# Antibody Fv edits against a DUF503 domain-containing protein

The target is a bacterial DUF503 domain-containing protein, or possibly one domain of it. Its site spans helices, strands and loops, mixing charged side chains with aromatic and glycine surfaces.

Target sequence: MVVGIMTVEIFLGDAFSLKEKRQVVKSVIERLKNRFNVSVAEVGKQNDLQWAVIGMACVSNSTEHVESQMDHILNFMNGDGRFSVEEIEREVQHF

Starting antibody Fv: VH: QVQLVQSGAEVKKPGASVKVSCKAFGYSLKFLVMHWVRQAPGQGLEWVGWIQLRNGVTNYAQKFQGRVTMTRDTSISTAYMELSRLRSDDTAVYYCARQEYKPDDKLIWGQGTMVTVSS VL: DIQMTQSPSSVSASVGDRVTIACRASESIGSDLNWYQQRPGKAPQLLIYAASNLDSGVPSRFSGSGSGTDFTLTINSLQPEDFATYYCQQGFDFEWTFGGGTKLEIK

Folding the sequences together gives this model.
């Protein structure tokens, strides 16, 4: 069993209210769940106006499939003009 | 108010390249995605790809892979689309467009650049 | 790819008529559906975003409805400036796809 784990730090820019930021983050999470077979949640900086941390996990029987899926998720996130992907931490664990 | 102003019309021969510019007024390019869309005469709209303006990541429609290059220069608020090895069926109006986050979630389009490819 | 099927491809109508244009997505796109008007020789102009929200400055005679896979643009009491081509566009996956267009012609 192969598990991909990824944390993405995103920057939403200036002039957001915390309400508006949370709406964007919720939308990001919902879009990711709808497009990918991935567990996803906001995992950090919940009270920051400009930053959010999104955590994700996916499972497969193939390292290549997990790596490809994480690459596709990052490409999808980079297509969203509401924020910029700034920091990425990812790893693959075997069980 | 955000405006996108594109470079002027181009006439090219088959096999040449064209580079269309799209200059933004009223915003920073650092955090936005710029899309490129084309429309051949009498035809519908066709997506070419996008570039993430802050980090330069691109995503191209499969039809254009290997022939299109999108770049940006944030110091002059300008995005570029270059299409190489031009064919007559590349004759089209090329638009830049962007979506900006606001309560409005508004899309903004450039005025279009006519590219004509003929021998 | 999410395919967008738009119908009809053309319609002839008179000033004052009501016109309805349909757009269908090949898979659910929630409410991430935009409508554009394109006049000859001009860039597309946004009319409606997120299926039902009028863009700023768009007359109230335009309306959009639908969610999931089936969407509708309605023009009430057609005006001379409304004779144009209309496109739907999905923005759900950021690899944009457009409907084939509906040309609205004066009768």
């Amino acid at each position: 069993m192969v598990v991909g784990i990824m944390t993405v730090e995103i920057f939403l820019g200036d002039a957001f209210s915390l309400k508006e930021k949370r709406q964007v983050v919720k939308s990001v999470i919902e879009r990711l769940k709808n497009r990918f077979n991935v567990s996803v949640a906001e995992v950090g900086k919940q009270n920051d106006l400009q930053w959010a941390v999104i955590g994700m996990a996916c499972v497969s029987n193939s390292t290549e499939h997990v790596e490809s899926q994480m690459d596709h998720i990052l490409n999808f996130m980079n297509g969203d003009g509401r924020f910029s992907v700034e920091e990425i931490e990812r790893e693959v664990q075997h069980f | 108010q955000v405006q996108l102003v594109q470079s002027g019309a181009e006439v090219k021969k088959p096999g040449a390249s064209v580079k269309v510019s799209c200059k933004a007024f009223g915003y920073s390019l650092k955090f936005l995605v710029m899309h490129w869309v084309r429309q051949a005469p009498g035809q519908g709209l066709e997506w070419v790809g996008w570039i993430q303006l802050r980090n330069g990541v691109t995503n191209y429609a499969q039809k254009f892979q290997g022939r299109v290059t999108m770049t940006r220069d944030t110091s002059i608020s300008t995005a570029y689309m270059e299409l190489s090895r031009l064919r007559s069926d590349d004759t089209a109006v090329y638009y830049c467009a962007r979506q900006e986050y606001k309560p409005d979630d508004k899309l903004i389009w450039g005025q279009g650049t006519m590219v004509t490819v003929s021998s | 790819d999410i395919q967008m099927t738009q119908s009809p491809s053309s319609v002839s109508a008179s000033v004052g008529d009501r016109v309805t244009i349909a757009c269908r997505a090949s898979e659910s796109i929630g409410s991430d559906l935009n409508w554009y008007q394109q006049r000859p020789g001009k860039a597309p102009q946004l009319l409606i975003y997120a299926a039902s929200n009028l863009d700023s400055g768009v007359p109230s005679r335009f309306s959009g409805s639908g969610s999931g896979t089936d969407f509708t643009l309605t023009i009430n009491s057609l005006q001379p400036e409304d004779f144009a081509t209309y496109y739907c566009q999905q923005g759900f996956d950021f690899e944009w796809t457009f409907g084939g267009g509906t040309k609205l012609e004066i009768k």

Residues are numbered sequentially along each chain, not by an antibody scheme. All structures and binding effects are computed estimates that experiments would have to confirm.

## The strand edge and the helical arginines

Design 1 combines heavy-chain R54Y and Y101R. R54 forms a salt bridge with target E86 and lies against S84, while Y101 touches target F16 and R82. Predicted affinity is lower than for the starting design. Y54 rests on target F11, S84 and E86, and R101 touches target F16 and hydrogen-bonds to the L12 backbone. The lost charge pair may outweigh these contacts.

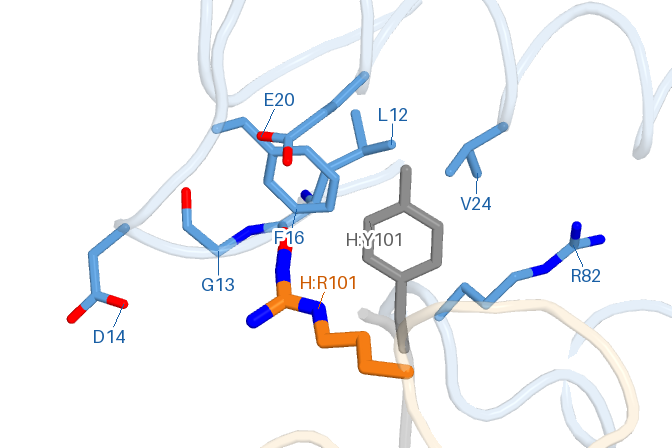
Heavy-chain Y101R near target L12, F16 and R82, with the old side chain gray, the new one orange and target residues blue. Here and below, any dashes link polar atoms that lie close in one sampled model; only those that persist from model to model count as bonds in the text.

Design 2 makes light-chain D93N and F94L. D93 pairs with target R35, and F94 covers target F76, G79 and D80. The edits are predicted to diminish binding sharply, and no reliable pose emerges. Losing the charge, the ring or both could be responsible.

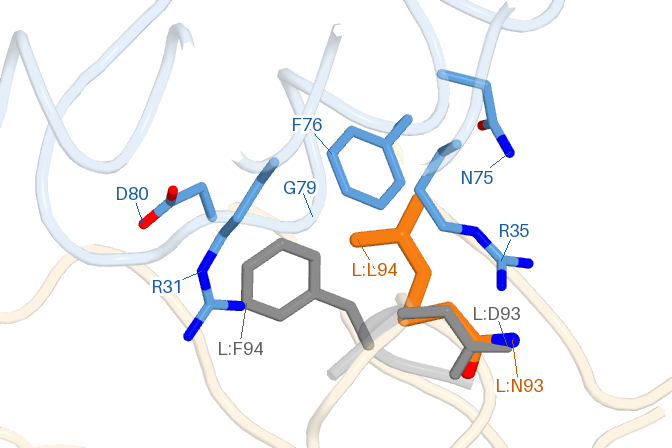
Light-chain F94L and D93N, laid onto the earlier pose, beside target R35, F76, G79 and D80.

In design 3, light-chain D32G replaces a salt-bridge partner of target R31, and light-chain F92Y alters a residue that touches target N34 and R35 and makes a backbone hydrogen bond to R31. Predicted affinity is essentially unchanged, so the starting design remains the running best. G32 has no stable contact and Y92 only grazes the target, suggesting that the D32 salt bridge is dispensable.

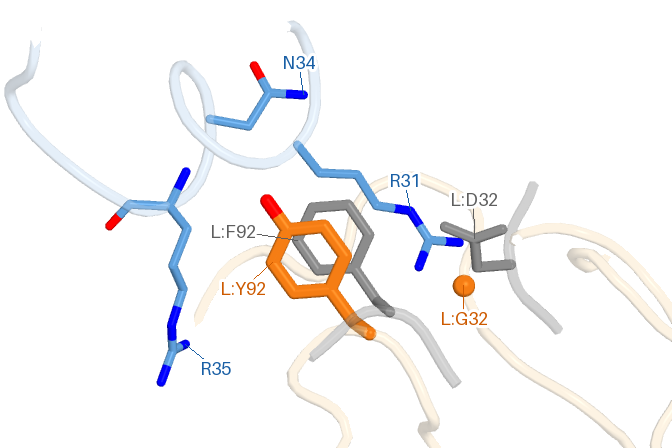
Light-chain F92Y and D32G beside target R31, N34 and R35.

Design 4 pairs light-chain D32Y, again replacing the partner of target R31, with heavy-chain D104L, at a position without steady contact. This is predicted to boost binding, and both edits enter the running best. Y32 lies against target R31, L104 lies against target R82, and heavy-chain D105 takes up a salt bridge to R31. Arginine offers a flat face and an aliphatic stem, so the pair plausibly adds packing while R31 keeps an acidic partner.

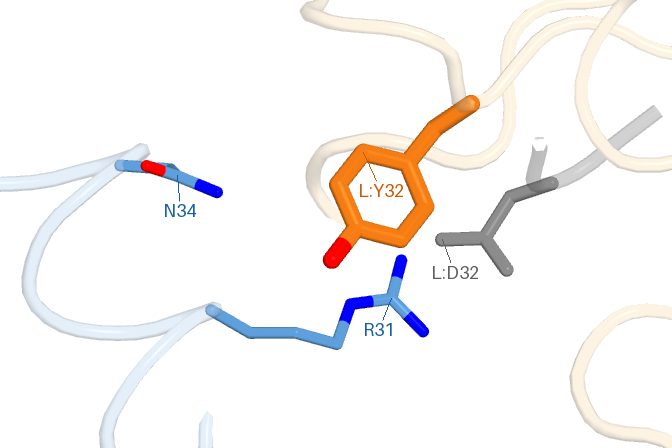
Light-chain D32Y beside target R31 and N34.

Design 5 introduces heavy-chain N59Y and light-chain Y32W, where N59 brushes target N75 and Y32 covers target R31. Predicted affinity is lower. Y59 now rests on N75 and W32 reaches target R31 and R82, but the heavy-chain D105 salt bridge disappears and light-chain F94 leaves target R31 and G79. The larger rings may displace useful neighbors.

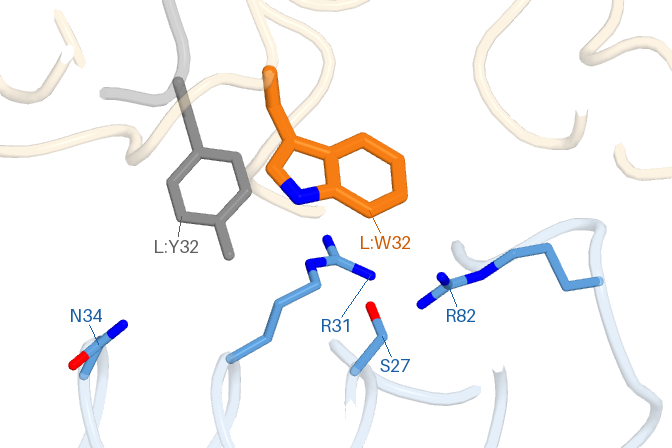
Light-chain Y32W among target S27, R31, N34 and R82.

## The surface around target G79 and its flanks

Design 6 carries heavy-chain V33D and light-chain F94R. V33 sits on target G79 and G81, and F94 in the running best touches target R31, F76, G79 and D80. Predicted affinity is far lower, with no dependable model of the complex. Burying charges on this closely packed surface is probably costly.

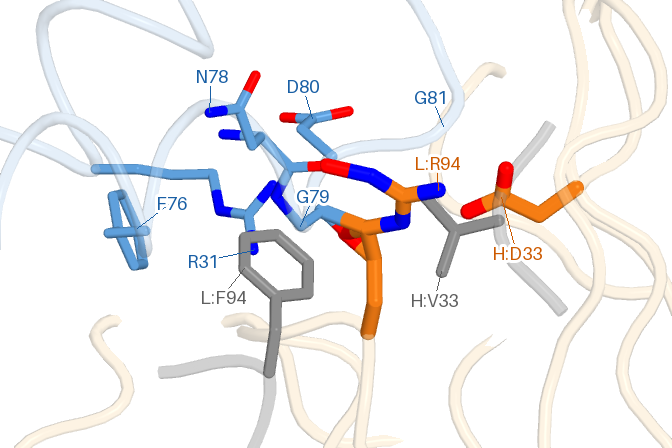
Light-chain F94R and heavy-chain V33D around target F76, G79, D80 and G81.

Design 7 makes heavy-chain R54D and Y101Q. Here R54 touches target F11 and S84 and pairs with E86, while Y101 rests on target D14. The combination is predicted to diminish binding greatly. Q101 keeps the D14 contact, but D54 places a negative charge near E86, and heavy-chain Q52 loses its hydrogen bond to the target F83 backbone. Repulsion in place of attraction is a likely contributor.

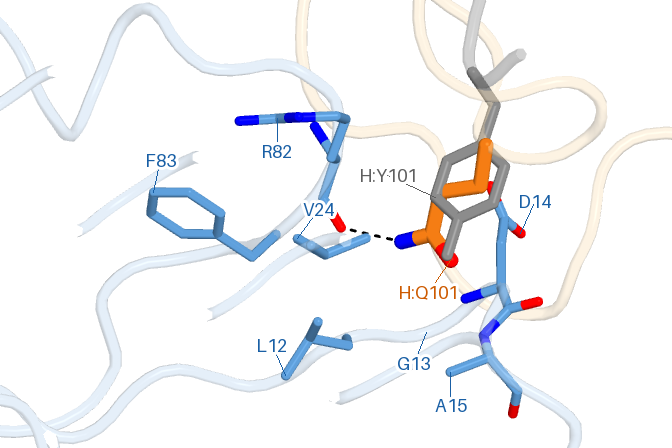
Heavy-chain Y101Q near target D14, A15 and R82.

In design 8, heavy-chain V57K changes a residue lying on target N78, and light-chain F94T removes the ring from target R31, F76, G79 and D80. Predicted affinity is lower. K57 hydrogen-bonds to N78, but T94 retains only F76 and G79. The pose shifts, separating heavy-chain V33 from target G79, and the new bonds apparently fail to offset the disturbed packing.

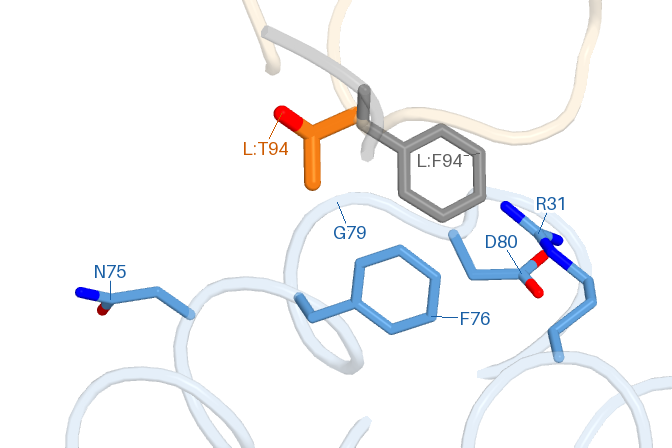
Light-chain F94T beside target R31, F76, G79 and D80.

Design 9 combines heavy-chain Y101R, at the contact with target D14, and light-chain F94R, over target F76 and its neighbors. The pair is predicted to diminish binding severely. The Fv cannot be placed with confidence, so contacts offer no explanation, although added positive charge may be unwelcome near target R31 and R82.

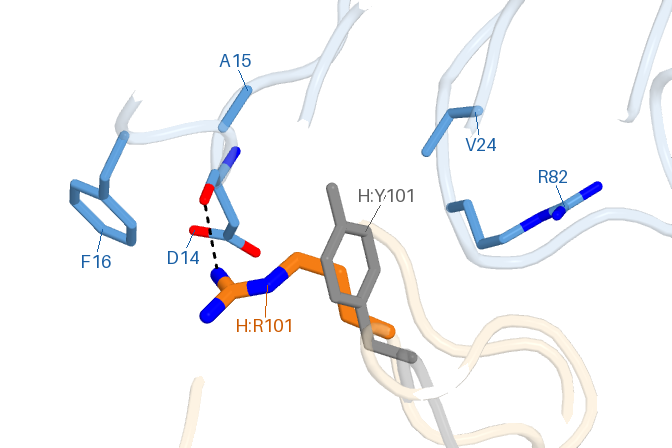
Heavy-chain Y101R near target D14, F16, V24 and R82.

Design 10 makes heavy-chain R54Y and light-chain Y32E, replacing the partner of target E86 and the ring on target R31. Predicted affinity is much lower, and the pose is uncertain. Because the starting design accommodates an acid at light-chain position 32, the cost may come from surrendering both interactions together.

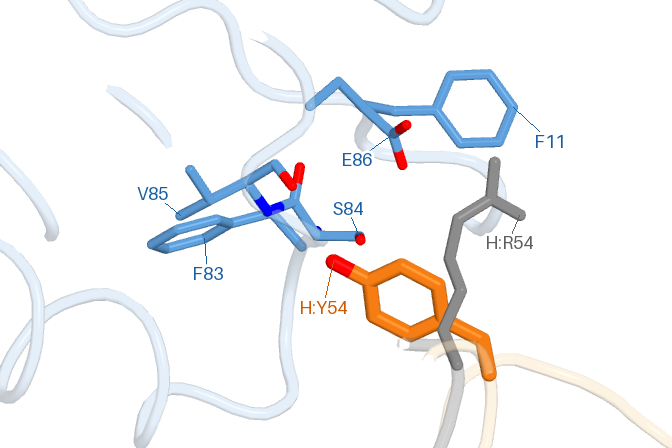
Heavy-chain R54Y, laid onto the earlier pose, beside target F11, S84 and E86.

Design 11 introduces light-chain F92V and F94M. F92 lies along target N34 and R35, and F94 spans target R31, F76, G79 and D80. These edits are predicted to diminish binding. V92 makes only glancing contact, and M94 keeps F76, G79 and D80 but not R31. Although light-chain E27 gains a salt bridge to target R35, aliphatic side chains seem to fill this region less well than rings.

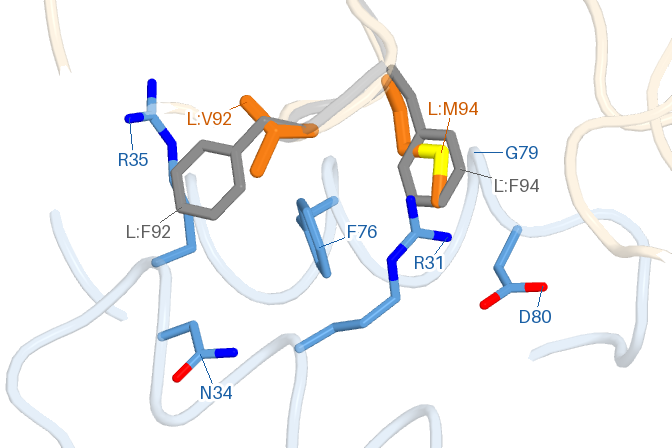
Light-chain F94M and F92V among target R31, N34, R35 and F76.

## The heavy-chain loops and the adjoining light-chain surface

Design 12 carries heavy-chain L32Y and K102L. L32 scarcely reaches target G81, and K102 forms a salt bridge with target E20. Predicted affinity is higher, making this the running best. Heavy-chain Y32 lies along target G81 through S84, hydrogen-bonds to the target G13 backbone and pairs its own backbone with that of G81. L102 rests on E20, and heavy-chain K30, Q52 and Y101 gain contacts with target A15, S84 and V24, respectively. Tyrosine's blend of packing and hydrogen bonding is a plausible cause, though neither edit is tested alone.

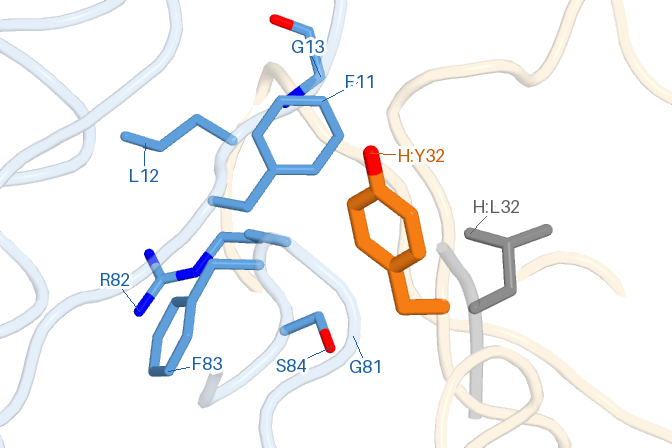
Heavy-chain L32Y beside target G13, G81, R82, F83 and S84.

Design 13 makes heavy-chain Q52N and light-chain W96R. Q52 hydrogen-bonds to target S84 and the F83 backbone, whereas W96 has no persistent target contact. Predicted affinity is lower. N52 bonds to the target N78 backbone instead, and R96 still makes no steady contact. The shorter amide may not reach the strand, and losing the tryptophan may disturb the Fv itself.

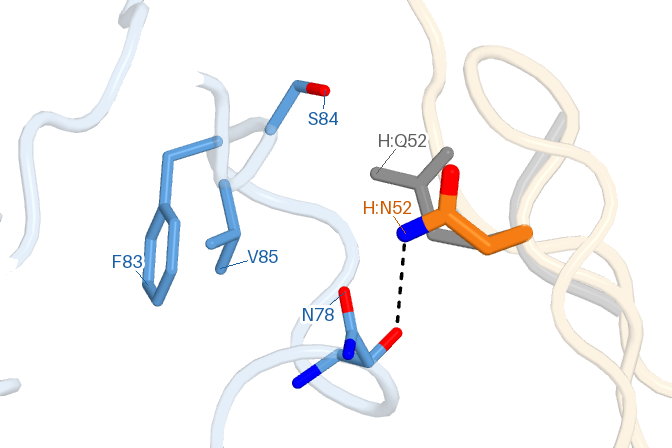
Heavy-chain Q52N near target N78, F83 and S84.

Design 14 joins light-chain F94T, at the contact with target R31, F76, G79 and D80, to light-chain W96R, away from steady contact. Together they are predicted to diminish binding strongly. T94 again keeps only F76 and G79, and R96 gains no partner. Both designs with W96R fare worse, hinting that W96 supports the binding loops, although each has a second edit.

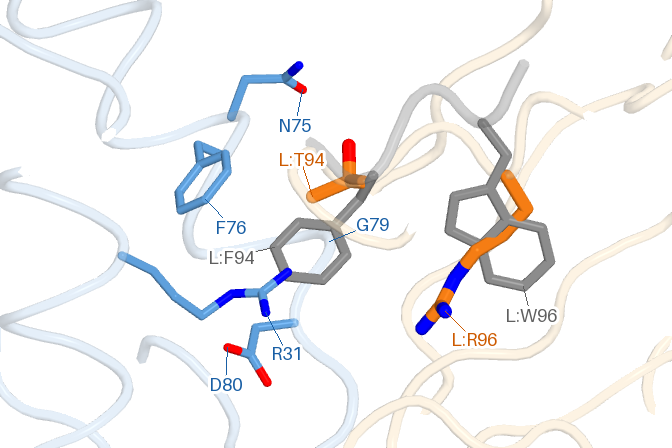
Light-chain F94T and W96R near target R31, F76, G79 and D80.

Design 15 combines heavy-chain L29E, at a residue without stable target contact, and light-chain Y32W, on target R31. Predicted affinity is far lower. W32 stays on R31, while E29 makes a backbone hydrogen bond to target D14 but brings the two acids close. Heavy-chain K30 loses target A15, and Q52 loses its hydrogen bond to target S84. Repulsion or a rearranged loop could explain the drop.

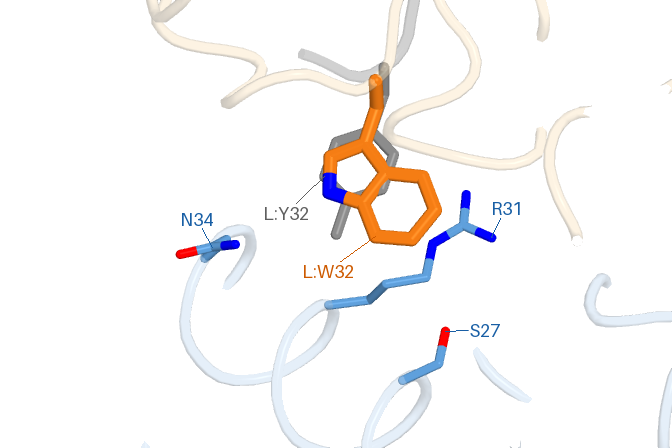
Light-chain Y32W beside target S27, R31 and N34.

Design 16 makes heavy-chain Q99S and light-chain F94N. Q99 skims target D80 and G81, beside the patch that F94 covers. The edits are predicted to diminish binding substantially, leaving no trustworthy pose. A small polar residue probably cannot replace the ring, though Q99S may contribute.

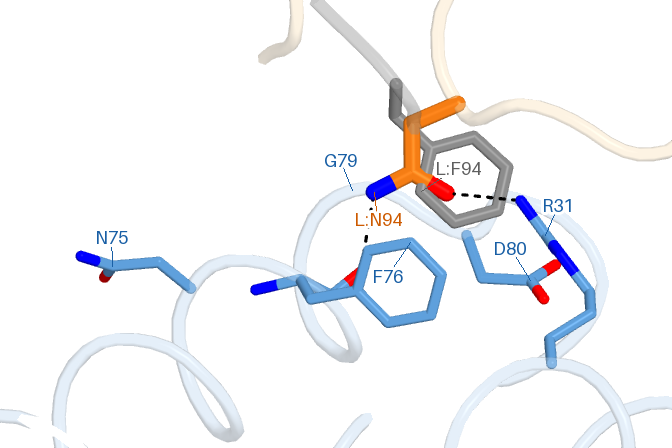
Light-chain F94N beside target R31, F76, G79 and D80.

## The whole interface

Design 12 is the overall best, carrying heavy-chain L32Y, K102L and D104L with light-chain D32Y. Its predicted affinity is far higher than that of the starting design, and its modelled interface is moderately confident.

Final Fv: VH: QVQLVQSGAEVKKPGASVKVSCKAFGYSLKFYVMHWVRQAPGQGLEWVGWIQLRNGVTNYAQKFQGRVTMTRDTSISTAYMELSRLRSDDTAVYYCARQEYLPLDKLIWGQGTMVTVSS VL: DIQMTQSPSSVSASVGDRVTIACRASESIGSYLNWYQQRPGKAPQLLIYAASNLDSGVPSRFSGSGSGTDFTLTINSLQPEDFATYYCQQGFDFEWTFGGGTKLEIK

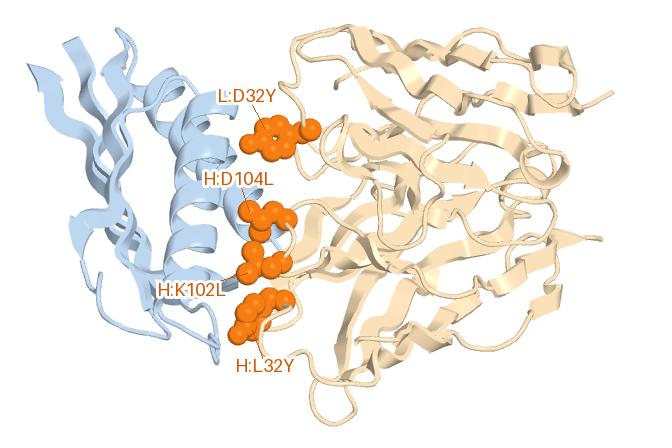
The final complex, with the target pale blue, the binder pale orange and side chains that differ from the start as orange spheres.

The predictions favor uncharged, largely aromatic packing at the center of this site: light-chain F94 over target F76, G79 and D80, heavy-chain V33 and W50 around target G79, and heavy-chain Y32 along target G81 through S84. Around it, they favor tyrosine at light-chain position 32 against target R31, a ring at light-chain position 92 near target N34 and R35, and leucines at heavy-chain positions 102 and 104 against target E20 and R82.

The favored polar contacts are heavy-chain R54 with target E86, heavy-chain D105 with target R31, light-chain D93 with target R35, and heavy-chain Q52 with target F83 and S84.

The predictions disfavor replacing light-chain F94 or heavy-chain R54, burying charge near target G79, placing acids beside target E86 or D14, and using tryptophan at light-chain position 32 or arginine at light-chain position 96. Because the edits all come in pairs, these single-position preferences remain inferences. Overall, the models favor added packing that preserves the central contacts and keeps target R31, R35 and E86 paired with opposite charges.